# An acidic helix and a basic strand: a minibinder against an endonuclease domain

The target is an endonuclease domain-containing protein from Micrococcaceae.

Target sequence: MLDRHKGTPGIRRARLALEQARVGADSAPETRLRLALERAGLPEPELNQPTELGFGVVREPDLGYREQRVAVEYEGEGHSEPAQIVRDIEREEDYSRAGWHLVRISKRHMGNDARSAVSKVLAAMQERGWTPK

Starting binder, 90 residues: MLTERKKRLLEGRQHLKDLEEIDVDKSPNGATLSLYKDDDGEPYASVSIKPEDDVEEVLSEIKGQLEKLSEEDYNFVVFQLEDAIEELKQ

Structure prediction before any mutation:
């Protein structure tokens, strides 16, 4: 009788290490936001996925709900620079032109376990026809 | 290559005096305008807007808060509200 099952401890160890690396690498606000959304019952979002918006424009939102065309982006500091402000305006226009709802989340929305951020994303999702299971 | 709308948005954002941010969260069916005085906590004022809304009526909902702002910040709030309503009517 041939035993075709081997190397199992190494596979499990590799899997656990990947999970630990993912958690450590994803301690950013975007990761905390993703976890808050999932804890609130929203679907698991796509992470940093290239999203074609037409006219040759591709954007990579931090979190995306493609079925509903909802994009979620965490905005860091630095919004006082003219060049950054222009890029922010153009980003909003790109999503809007493509029929996507861009939800902008910043530090102020992350308090109380991201309650405000969850509320904003939930509203956008429900307006787009999403309902809890 | 900036449009007049982009130029006004850039100018207003750069010159806020009392407010830290004006957040306009737009969707096909409406918008929410939120005024923030700091990085934290509740908005200083907030209004929800629909395409059929009258600008003057919406402004009246937060008149007390608006009266306390610098002239520059007040004018920019009015601009962003008008811009949001105009966009919703399209």
């Amino acid at each position: 009788m041939l035993d075709r099952h081997k190397g199992t401890p190494g596979i499990r160890r590799a899997r656990l290490a990947l999970e630990q690396a993912r958690v450590g690498a994803d301690s950013a606000p975007e990761t905390r936001l993703r976890l808050a959304l999932e804890r609130a019952g929203l679907p698991e979002p796509e992470l940093n996925q290239p999203t074609e918006l037409g006219f040759g424009v591709v954007r990579e939102p931090d979190l995306g709900y493609r079925e509903q065309r909802v994009a979620v982006e965490y905005e860091g500091e630095g919004h006082s620079e003219p060049a950054q402000i222009v890029r922010d305006i153009e980003r909003e226009e790109d999503y809007s032109r493509a029929g996507w709802h861009l939800v902008r989340i910043s530090k102020r929305h992350m308090g109380n376990d991201a309650r405000s951020a969850v509320s904003k994303v939930l509203a956008a999702m429900q307006e787009r026809g999403w309902t809890p299971k | 290559m900036l449009t007049e709308r982009k130029k006004r948005l850039l100018e207003g954002r750069q010159h806020l005096k009392d407010l830290e941010e004006i957040d306009v969260d737009k969707s096909p069916n409406g918008a929410t305008l939120s005024l923030y005085k700091d990085d934290d906590g509740e908005p200083y004022a907030s209004v929800s807007i629909k395409p059929e809304d009258d600008v003057e009526e919406v402004l009246s909902e937060i008149k007390g808060q608006l009266e306390k702002l610098s002239e520059e910040d007040y004018n920019f709030v009015v601009f962003q509200l008008e811009d949001a309503i105009e966009e919703l009517k399209q």

No measured affinity stands behind anything below: the structures and the outcomes alike are computed predictions.

## The binder's first strand and the loop after strand 2

The first step makes two substitutions in the starting design, Asp25Arg and Asp40Lys. Predicted affinity decreases sharply, and the starting design remains the best design so far. Asp25 sits on the binder's first strand, where it forms a salt bridge with the target's Lys120. Asp40, in a loop, only grazes the target's Arg108. The variant has no reliably predicted placement, so its new contacts cannot be read. A likely reason for the drop is charge: both substitutions put a positive side chain near a positive target residue. The two are made together, so their shares cannot be separated.

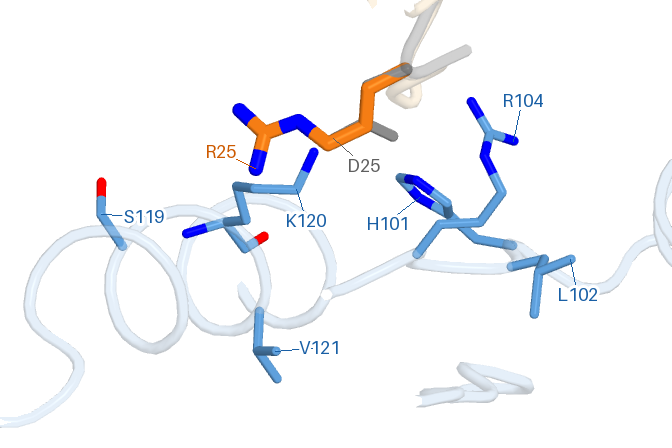
Asp25Arg, with the old side chain in gray, the new one in orange and target residues including Lys120, Arg104 and His101 in blue; the variant is laid onto the earlier design's pose. Throughout, dashed lines are the polar contacts of just the one model drawn; the description keeps to bonds found in a majority of the models.

The next step is a single substitution, Asp38Trp, in the same loop. The predicted effect is close to nil, and the best design so far is kept unchanged. Asp38 reaches the target's Arg108 through a hydrogen bond from its own backbone, and Trp38 makes the same bond. Because the backbone does the work, the side chain probably matters little here, even when a small acid becomes a large aromatic.

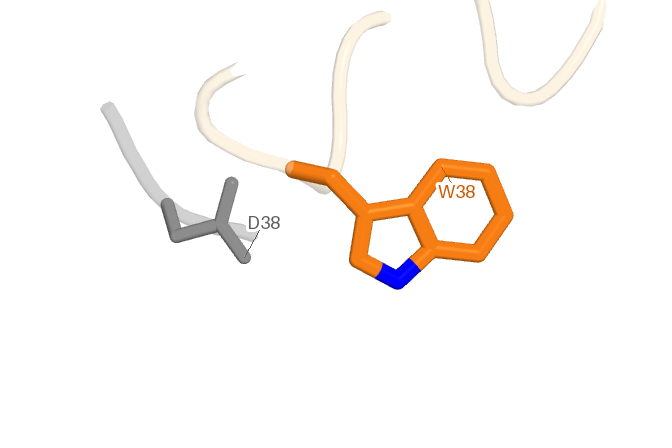
Asp38Trp, with no target residue close enough to be drawn.

## Helix 1, strand 1 and the tyrosine of strand 2

Three substitutions come together in this step: Leu10Ile on helix 1, Glu21Lys on strand 1 and Asp38Asn in the loop. The variant underperforms in silico by a wide margin and is not carried forward. In the best design so far, Leu10 packs against the target's Pro82, Ile85 and Val86, while Glu21 pairs with Arg108, although it also lies near the like-charged Glu75. The prediction gives no trustworthy pose for the triple variant. Lysine at position 21 would face Arg108 with the same charge, which is a plausible cause, but the contribution of the other two substitutions stays open.

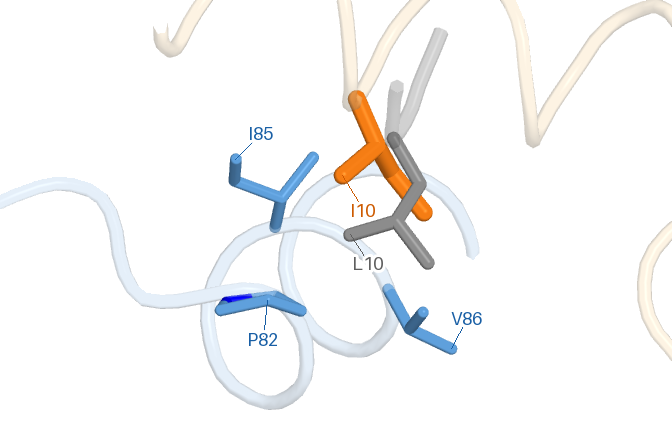
Leu10Ile beside the target's Pro82, Ile85 and Val86.

Asn29Asp and Tyr36Phe are tried next. The modelled interaction gets weaker, though not drastically so, and both substitutions are dropped. Asn29 lies in the loop after strand 1 and is only marginally in contact with the target's Glu127; Asp29 is no closer. On strand 2, Tyr36 packs against Arg108, and Phe36 keeps that packing. What changes is polarity and charge: a hydroxyl disappears from position 36, and a negative charge arrives near Glu127. Either could contribute, and the contacts do not say which.

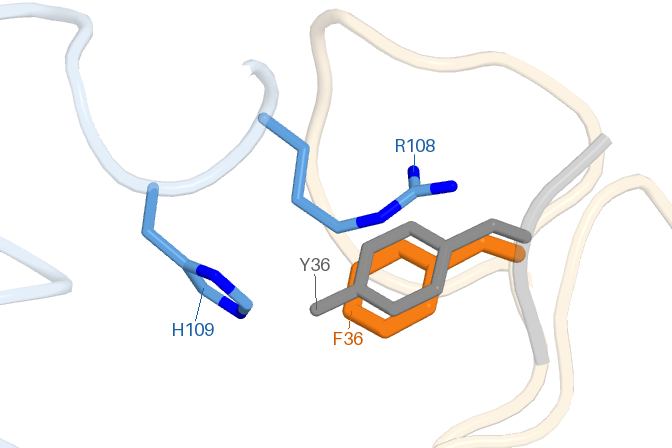
Tyr36Phe beside the target's Arg108 and His109.

The following step pairs Lys6Tyr on helix 1 with Tyr36Asp on strand 2. Predicted affinity falls heavily, and the best design so far stands. Lys6 forms salt bridges with the target's Glu90 and Glu93 and packs along Glu90; Tyr36 packs on Arg108. The variant's binding pose is too uncertain to show what replaces these contacts. Tyrosine cannot supply the positive charge that lysine offers the two glutamates, which may be part of the loss. Aspartate could in principle attract Arg108, but it lacks the aromatic ring that packs there.

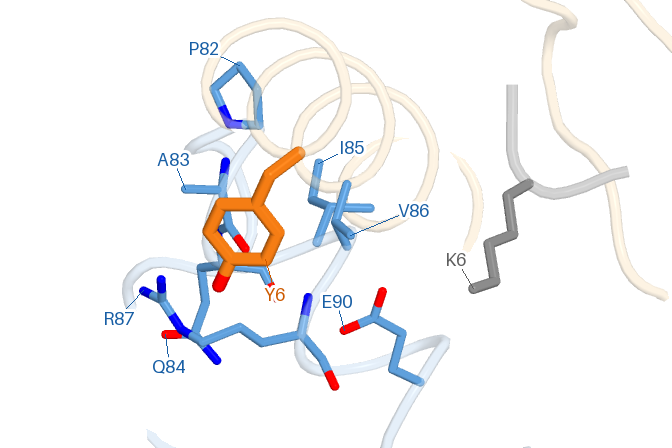
Lys6Tyr near target residues including Glu90, Val86 and Ile85, with the variant laid onto the earlier design's pose.

Leu10Val, Arg13Ser and Asp25Met form the next combination. In silico it does far worse than the best design so far, which is retained. Leu10 and Arg13 neighbour each other on the helix 1 face that covers the target's Ile85, and Asp25 holds its salt bridge with Lys120. No dependable placement comes out for the variant. All three changes shorten a side chain or remove a charge, so lost packing and lost charge pairing are both reasonable suspects, and the step cannot rank them.

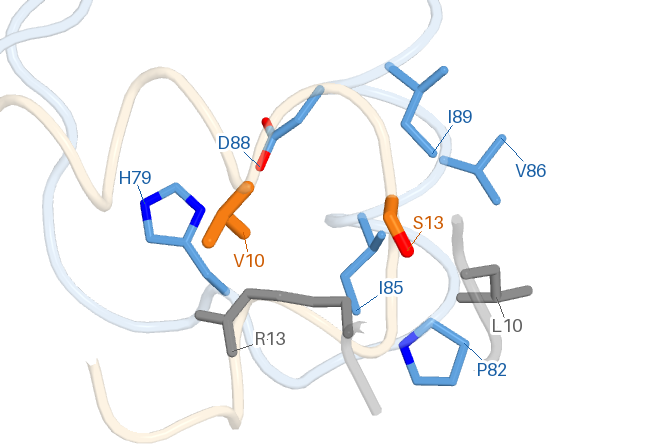
Arg13Ser and Leu10Val near target residues including Pro82, Ile85 and Val86, with the variant laid onto the earlier design's pose.

## The rim near Arg108 and the end of helix 3

Glu20Arg, on strand 1, is combined with Asp39Leu, in the loop after strand 2. The predicted effect is strongly negative, and neither substitution is kept. Both original residues are peripheral: Glu20 just reaches the target's Arg108, and Asp39 lightly meets Lys107 and Arg108. The variant again lacks a confident pose. Still, the two substitutions remove two negative charges from a basic patch and add a positive one, and this probably disfavors the approach.

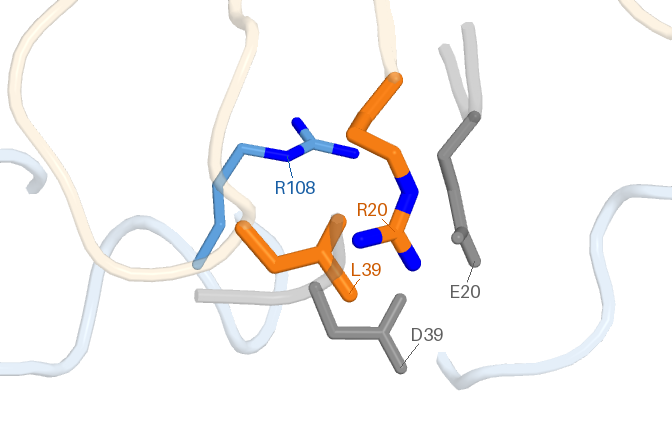
Asp39Leu and Glu20Arg beside the target's Arg108.

A single substitution follows on helix 3, near the binder's C-terminal end: Glu86Lys. The modelled interaction gets stronger, and Lys86 is carried forward in the new best design so far. Neither Glu86 nor Lys86 has a steady contact with the target. The one recorded gain is elsewhere, where the binder's Pro28 now packs on the target's Arg128. The contacts therefore do not explain the improvement. The swap from negative to positive might suit the target's glutamate-rich helix at longer range, but that is only a guess from charge.

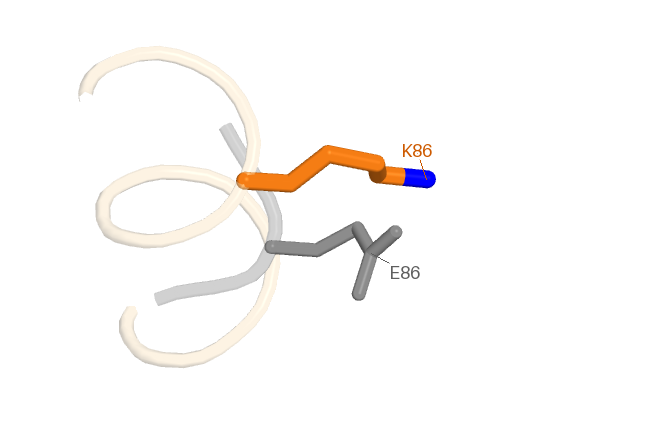
Glu86Lys, with no target residue close enough to be drawn.

## The center of helix 1, strand 1 and strand 3

Leu10Lys and Asp23Leu go in together, on helix 1 and strand 1. The variant underperforms in silico by a large margin, so the best design so far is unchanged. Leu10 occupies the greasy patch made by the target's Pro82, Ile85 and Val86, and Asp23 forms salt bridges with Arg104 and Lys120. The replacements reverse the chemistry at both places, putting a charge among nonpolar side chains and a nonpolar side chain between two basic ones. That mismatch is a plausible cause, although no confident pose is available to show it and the two effects remain entangled.

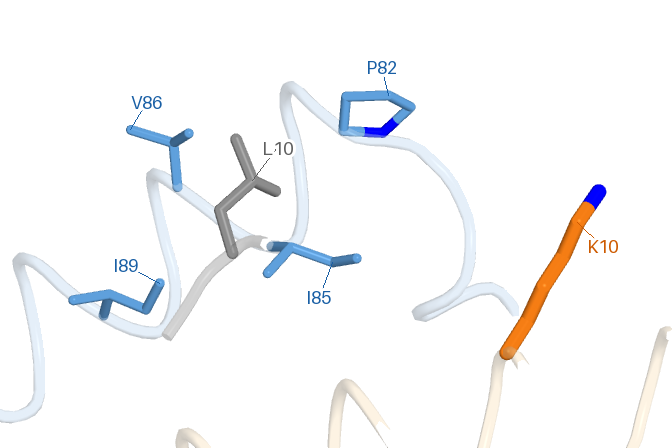
Leu10Lys near the target's Pro82, Ile85, Val86 and Ile89, with the variant laid onto the earlier design's pose.

Val47Ala, on strand 3, is tested alone. Predicted affinity barely moves, and valine stays. Neither side chain has a steady contact with the target, so a slightly smaller nonpolar residue would be expected to change little at the interface.

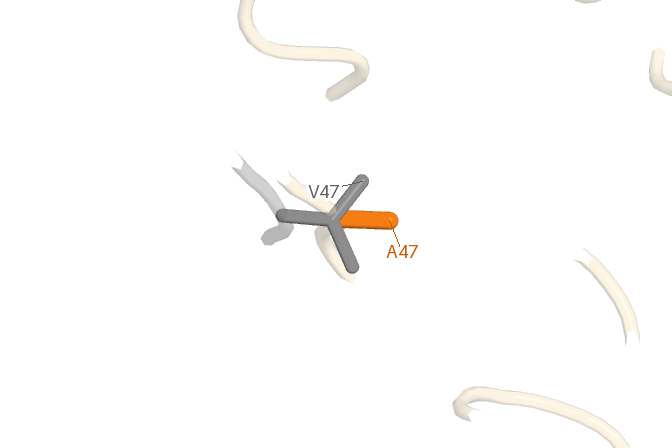
Val47Ala, with no target residue close enough to be drawn.

## Helices 2 and 3, then helix 1 with its facing loop

The next step combines Gln65Lys on helix 2 with Glu87Arg on helix 3. The variant outperforms the best design so far in silico, and both substitutions are carried forward. Position 65 has no steady target contact before or after. Position 87 changes a great deal: Glu87 only skims the target's Ser96, whereas Arg87 forms a salt bridge with Glu92 and a hydrogen bond to Ser96. A positive side chain facing an acidic helix is a sensible explanation, though Lys65 may contribute too.

Other contacts shift as well. Strand 1 gains a backbone hydrogen bond from Val24 to Arg104, and Asp25 and Ser27 now pack on His101. On helix 1, Leu10 no longer packs on Val86, and Arg13 gives up a salt bridge with Glu92, the residue that Arg87 now engages.

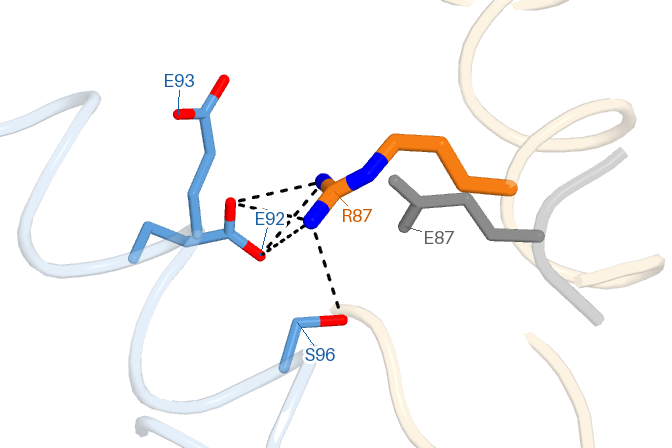
Glu87Arg beside the target's Glu92, Glu93 and Ser96.

Three substitutions follow: Lys6Gln and Leu9Ile on helix 1, and Gly30Ser in the loop after strand 1. The predicted effect is positive, and all three join the best design so far. Gln6 gives up the charge of lysine but makes a hydrogen bond to the target's Glu93. Ile9 packs on Ile89 just as Leu9 does. Ser30 makes a hydrogen bond to Glu127, which Gly30 barely approaches, and Pro28 now also packs on Gly99. The hydroxyl at position 30 offers a polar partner for Glu127 that glycine lacks, a likely help, but the three substitutions are not separated.

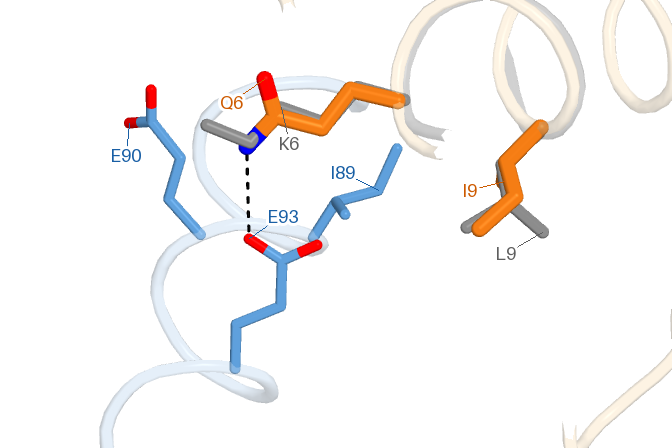
Lys6Gln and Leu9Ile beside the target's Ile89, Glu90 and Glu93.

## Helix 1 and the polar contacts around it

Leu2Asp, Leu10Asp and Lys26Arg are introduced as a set. Predicted affinity drops steeply, and the set is rejected. Leu2, in the N-terminal loop, packs on the target's Val86; Leu10 packs on Pro82 and Ile85; Lys26, on strand 1, now makes a hydrogen bond to Ser96. The variant's pose is not confident. Two acids in place of two leucines against nonpolar target residues is the most obvious mismatch, while Lys26Arg keeps the charge and its own effect cannot be told.

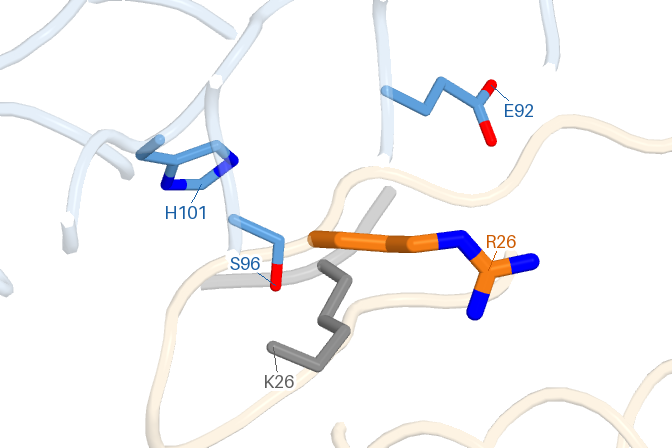
Lys26Arg beside the target's Glu92, Ser96 and His101.

Arg5His and Gln6Tyr change two adjacent residues of helix 1. The modelled interaction becomes much weaker, and the best design so far keeps Arg5 and Gln6. Both of these residues engage the target's Glu93, Arg5 through a salt bridge and Gln6 through a hydrogen bond. With no reliable pose for the variant, the replacement contacts are unknown. Histidine carries a positive charge less dependably than arginine, which may weaken the pairing with Glu93; tyrosine's part is unresolved.

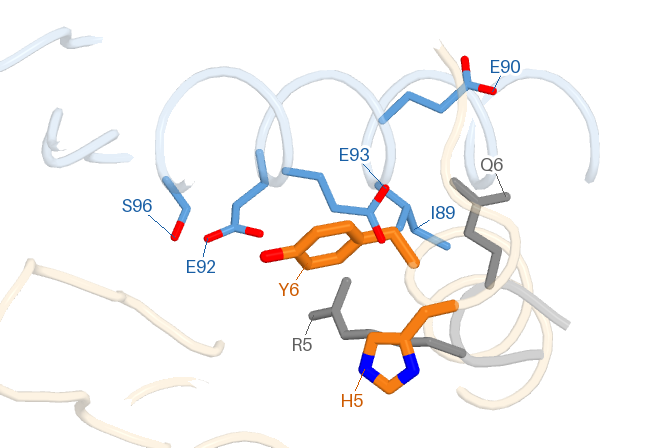
Gln6Tyr and Arg5His near target residues including Glu93, Glu90 and Ile89, with the variant laid onto the earlier design's pose.

Leu10Met is next, together with Arg87Gln. In silico the pair falls far short of the best design so far and is discarded. Here the pose can be read. Met10 still packs on the target's Pro82 and Ile85, but Gln87 has no steady contact, so the salt bridge with Glu92 and the hydrogen bond to Ser96 both vanish. Pro28 also loses its packing on Gly99. New contacts, Gln6 against Ile89 and Arg13 with the target's Asp88, do not make up for this. The loss of positive charge at position 87 looks the likelier cause, without clearing methionine.

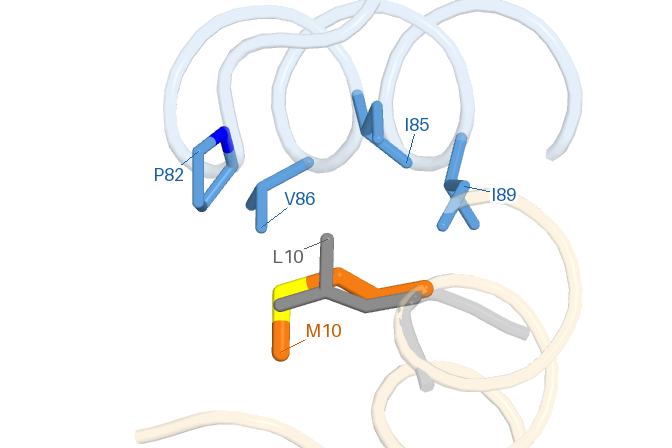
Leu10Met beside the target's Pro82, Ile85, Val86 and Ile89.

Arg13Met is made alone. Predicted affinity decreases greatly, and arginine stays. Arg13 packs on the target's Ile85, and its side chain makes a hydrogen bond to the backbone of His79. Met13 only brushes Pro82, and Pro28 loses its packing on Gly99. Methionine is nonpolar and cannot replace the hydrogen bond, which probably accounts for some of the loss. As the only substitution in this step, it ties the drop to position 13.

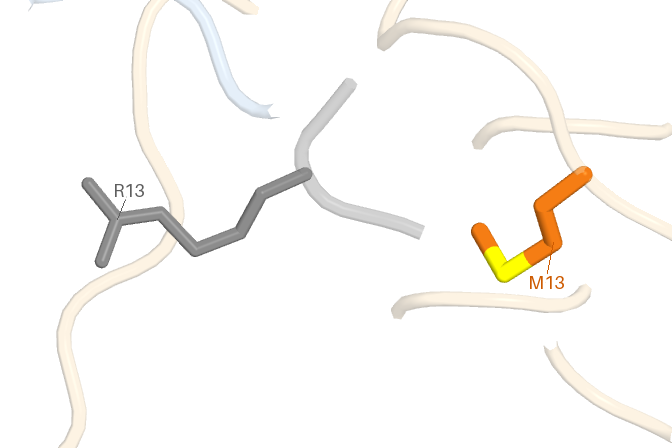
Arg13Met, with the old binder laid onto the new pose and no target residue close enough to be drawn.

Arg5Leu and Gly41Leu are then combined, one on helix 1 and the other in the loop after strand 2. The predicted effect is strongly negative, and the best design so far is untouched. Leu41 gains packing on the target's Arg108 and Gly111, where Gly41 scarcely reaches. Leu5, however, hardly meets Glu93, and the salt bridge made by Arg5 is gone. Further away, Lys26 loses its hydrogen bond to Ser96, and Arg87 loses its contacts with Glu92 and Ser96. A nonpolar side chain cannot answer the charge of Glu93, so the added packing may come at too high a price.

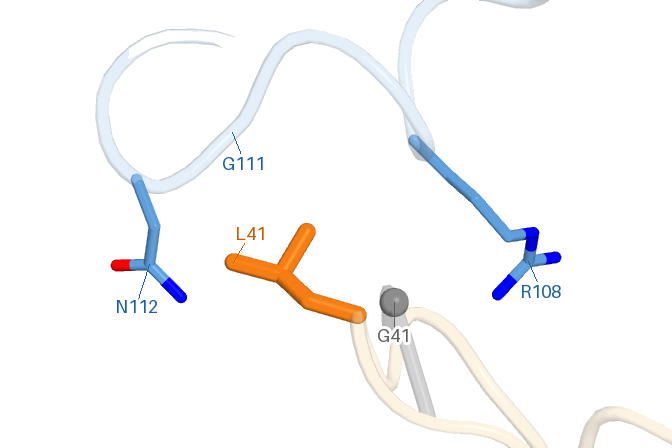
Gly41Leu beside the target's Arg108, Gly111 and Asn112.

Lys26Thr and Asp39Gln are the next pair. The variant performs much worse in silico, and neither substitution is adopted. Lys26 gives up its hydrogen bond to Ser96; Thr26 instead bonds to His101 through its backbone. Gln39 gains a backbone hydrogen bond to Arg108, and Arg5 gains a salt bridge with Glu92, while Pro28 no longer packs on Gly99. Counting bonds would not predict so large a drop. The removal of one positive and one negative charge may matter, but the contacts leave the result largely unexplained.

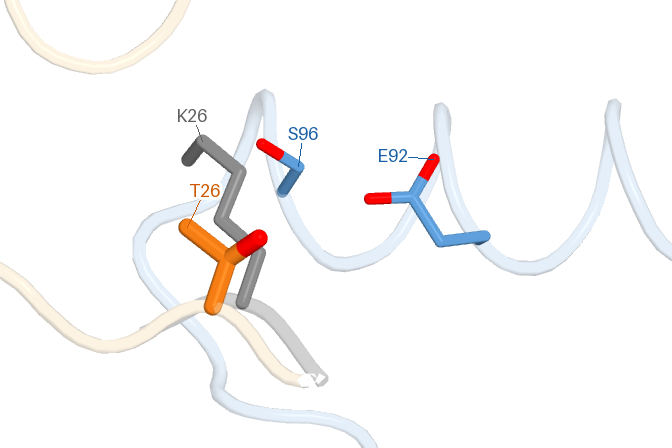
Lys26Thr beside the target's Glu92 and Ser96.

This step brings together Leu10Tyr, Arg13Leu and Pro28Asp. Predicted affinity collapses relative to the best design so far, which is kept. Leu10 and Arg13 cover Pro82 and Ile85 from helix 1, with Arg13 also bonded to the backbone of His79, and Pro28 packs on Gly99 and Arg128 from the loop. The variant has no confident pose. Leucine at position 13 cannot make arginine's hydrogen bond, a likely contributor, but the bulkier Tyr10 and the charged Asp28 are not ruled out.

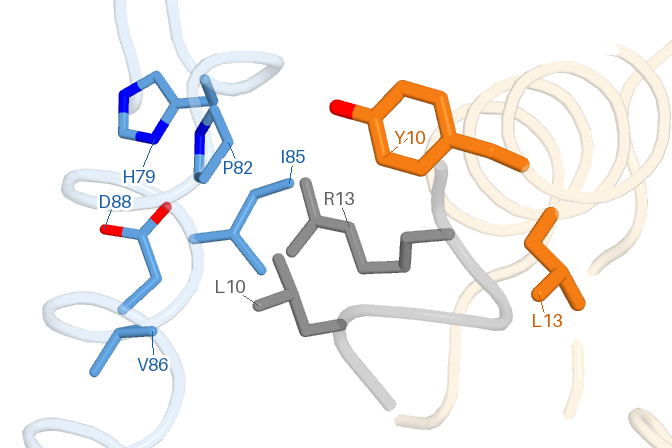
Leu10Tyr and Arg13Leu near target residues including His79, Pro82 and Ile85, with the variant laid onto the earlier design's pose.

The best design overall is the one carrying Lys6Gln, Leu9Ile, Gly30Ser, Gln65Lys, Glu86Lys and Glu87Arg. Its predicted affinity is far above that of the starting design, and its modelled interface is confident.

Final binder: MLTERQKRILEGRQHLKDLEEIDVDKSPNSATLSLYKDDDGEPYASVSIKPEDDVEEVLSEIKGKLEKLSEEDYNFVVFQLEDAIKRLKQ

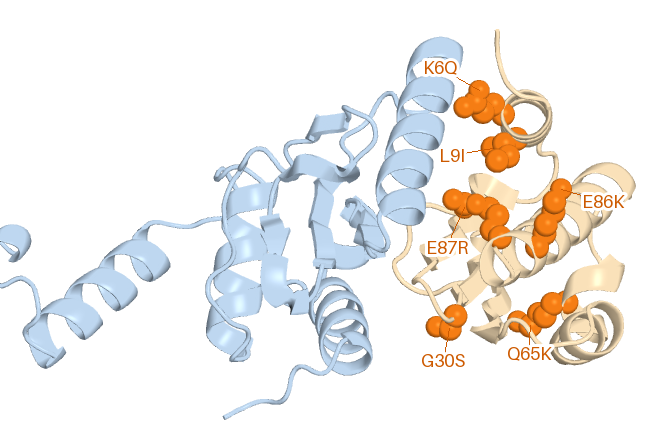
The whole final complex, with the target in pale blue, the binder in pale orange and the side chains that differ from the start as orange spheres.

## What this target wants from a binder

The predictions favor a helix 1 that is nonpolar in the middle and polar or positive at its edges. Leu2, Ile9 and Leu10 cover the target's Pro82, Ile85, Val86 and Ile89. At position 10, isoleucine, valine, methionine, tyrosine, lysine and aspartate all appear in variants that fare much worse, but always with other substitutions, so leucine is the safe choice rather than a proven requirement. Position 9 accepts isoleucine within an improved combination.

Arg13 has the clearest support, since methionine alone costs a great deal. Arg5 suits Glu93, and its replacements, histidine and leucine, appear only in losing pairs. Position 6 works with lysine or glutamine, while tyrosine does poorly in both combinations that contain it. On helix 3, Arg87 answers Glu92 and Ser96; it arrives in an improved pair and leaves in a losing one.

Strand 1 needs the opposite charge. Glu21, Asp23 and Asp25 face the target's Arg108, Arg104 and Lys120, and every variant that replaces one of them is predicted to be much weaker, though never in isolation. Lys26 is best left alone on the same cautious grounds. In the loops, Pro28 and Ser30 are favored for packing and for a hydrogen bond to Glu127, and Tyr36 is worth keeping against Arg108. At position 38 the backbone makes the contact, so the side chain has some freedom, as tryptophan shows.

What to avoid follows from this: positive charge facing the basic strand, charge within the nonpolar patch, and nonpolar replacements for the arginines of helix 1. Two cautions remain. Extra packing does not guarantee a better prediction, as the variant with Leu41 shows, and a substitution without any direct contact, such as Glu86Lys, can still help for reasons the modelled contacts do not reveal.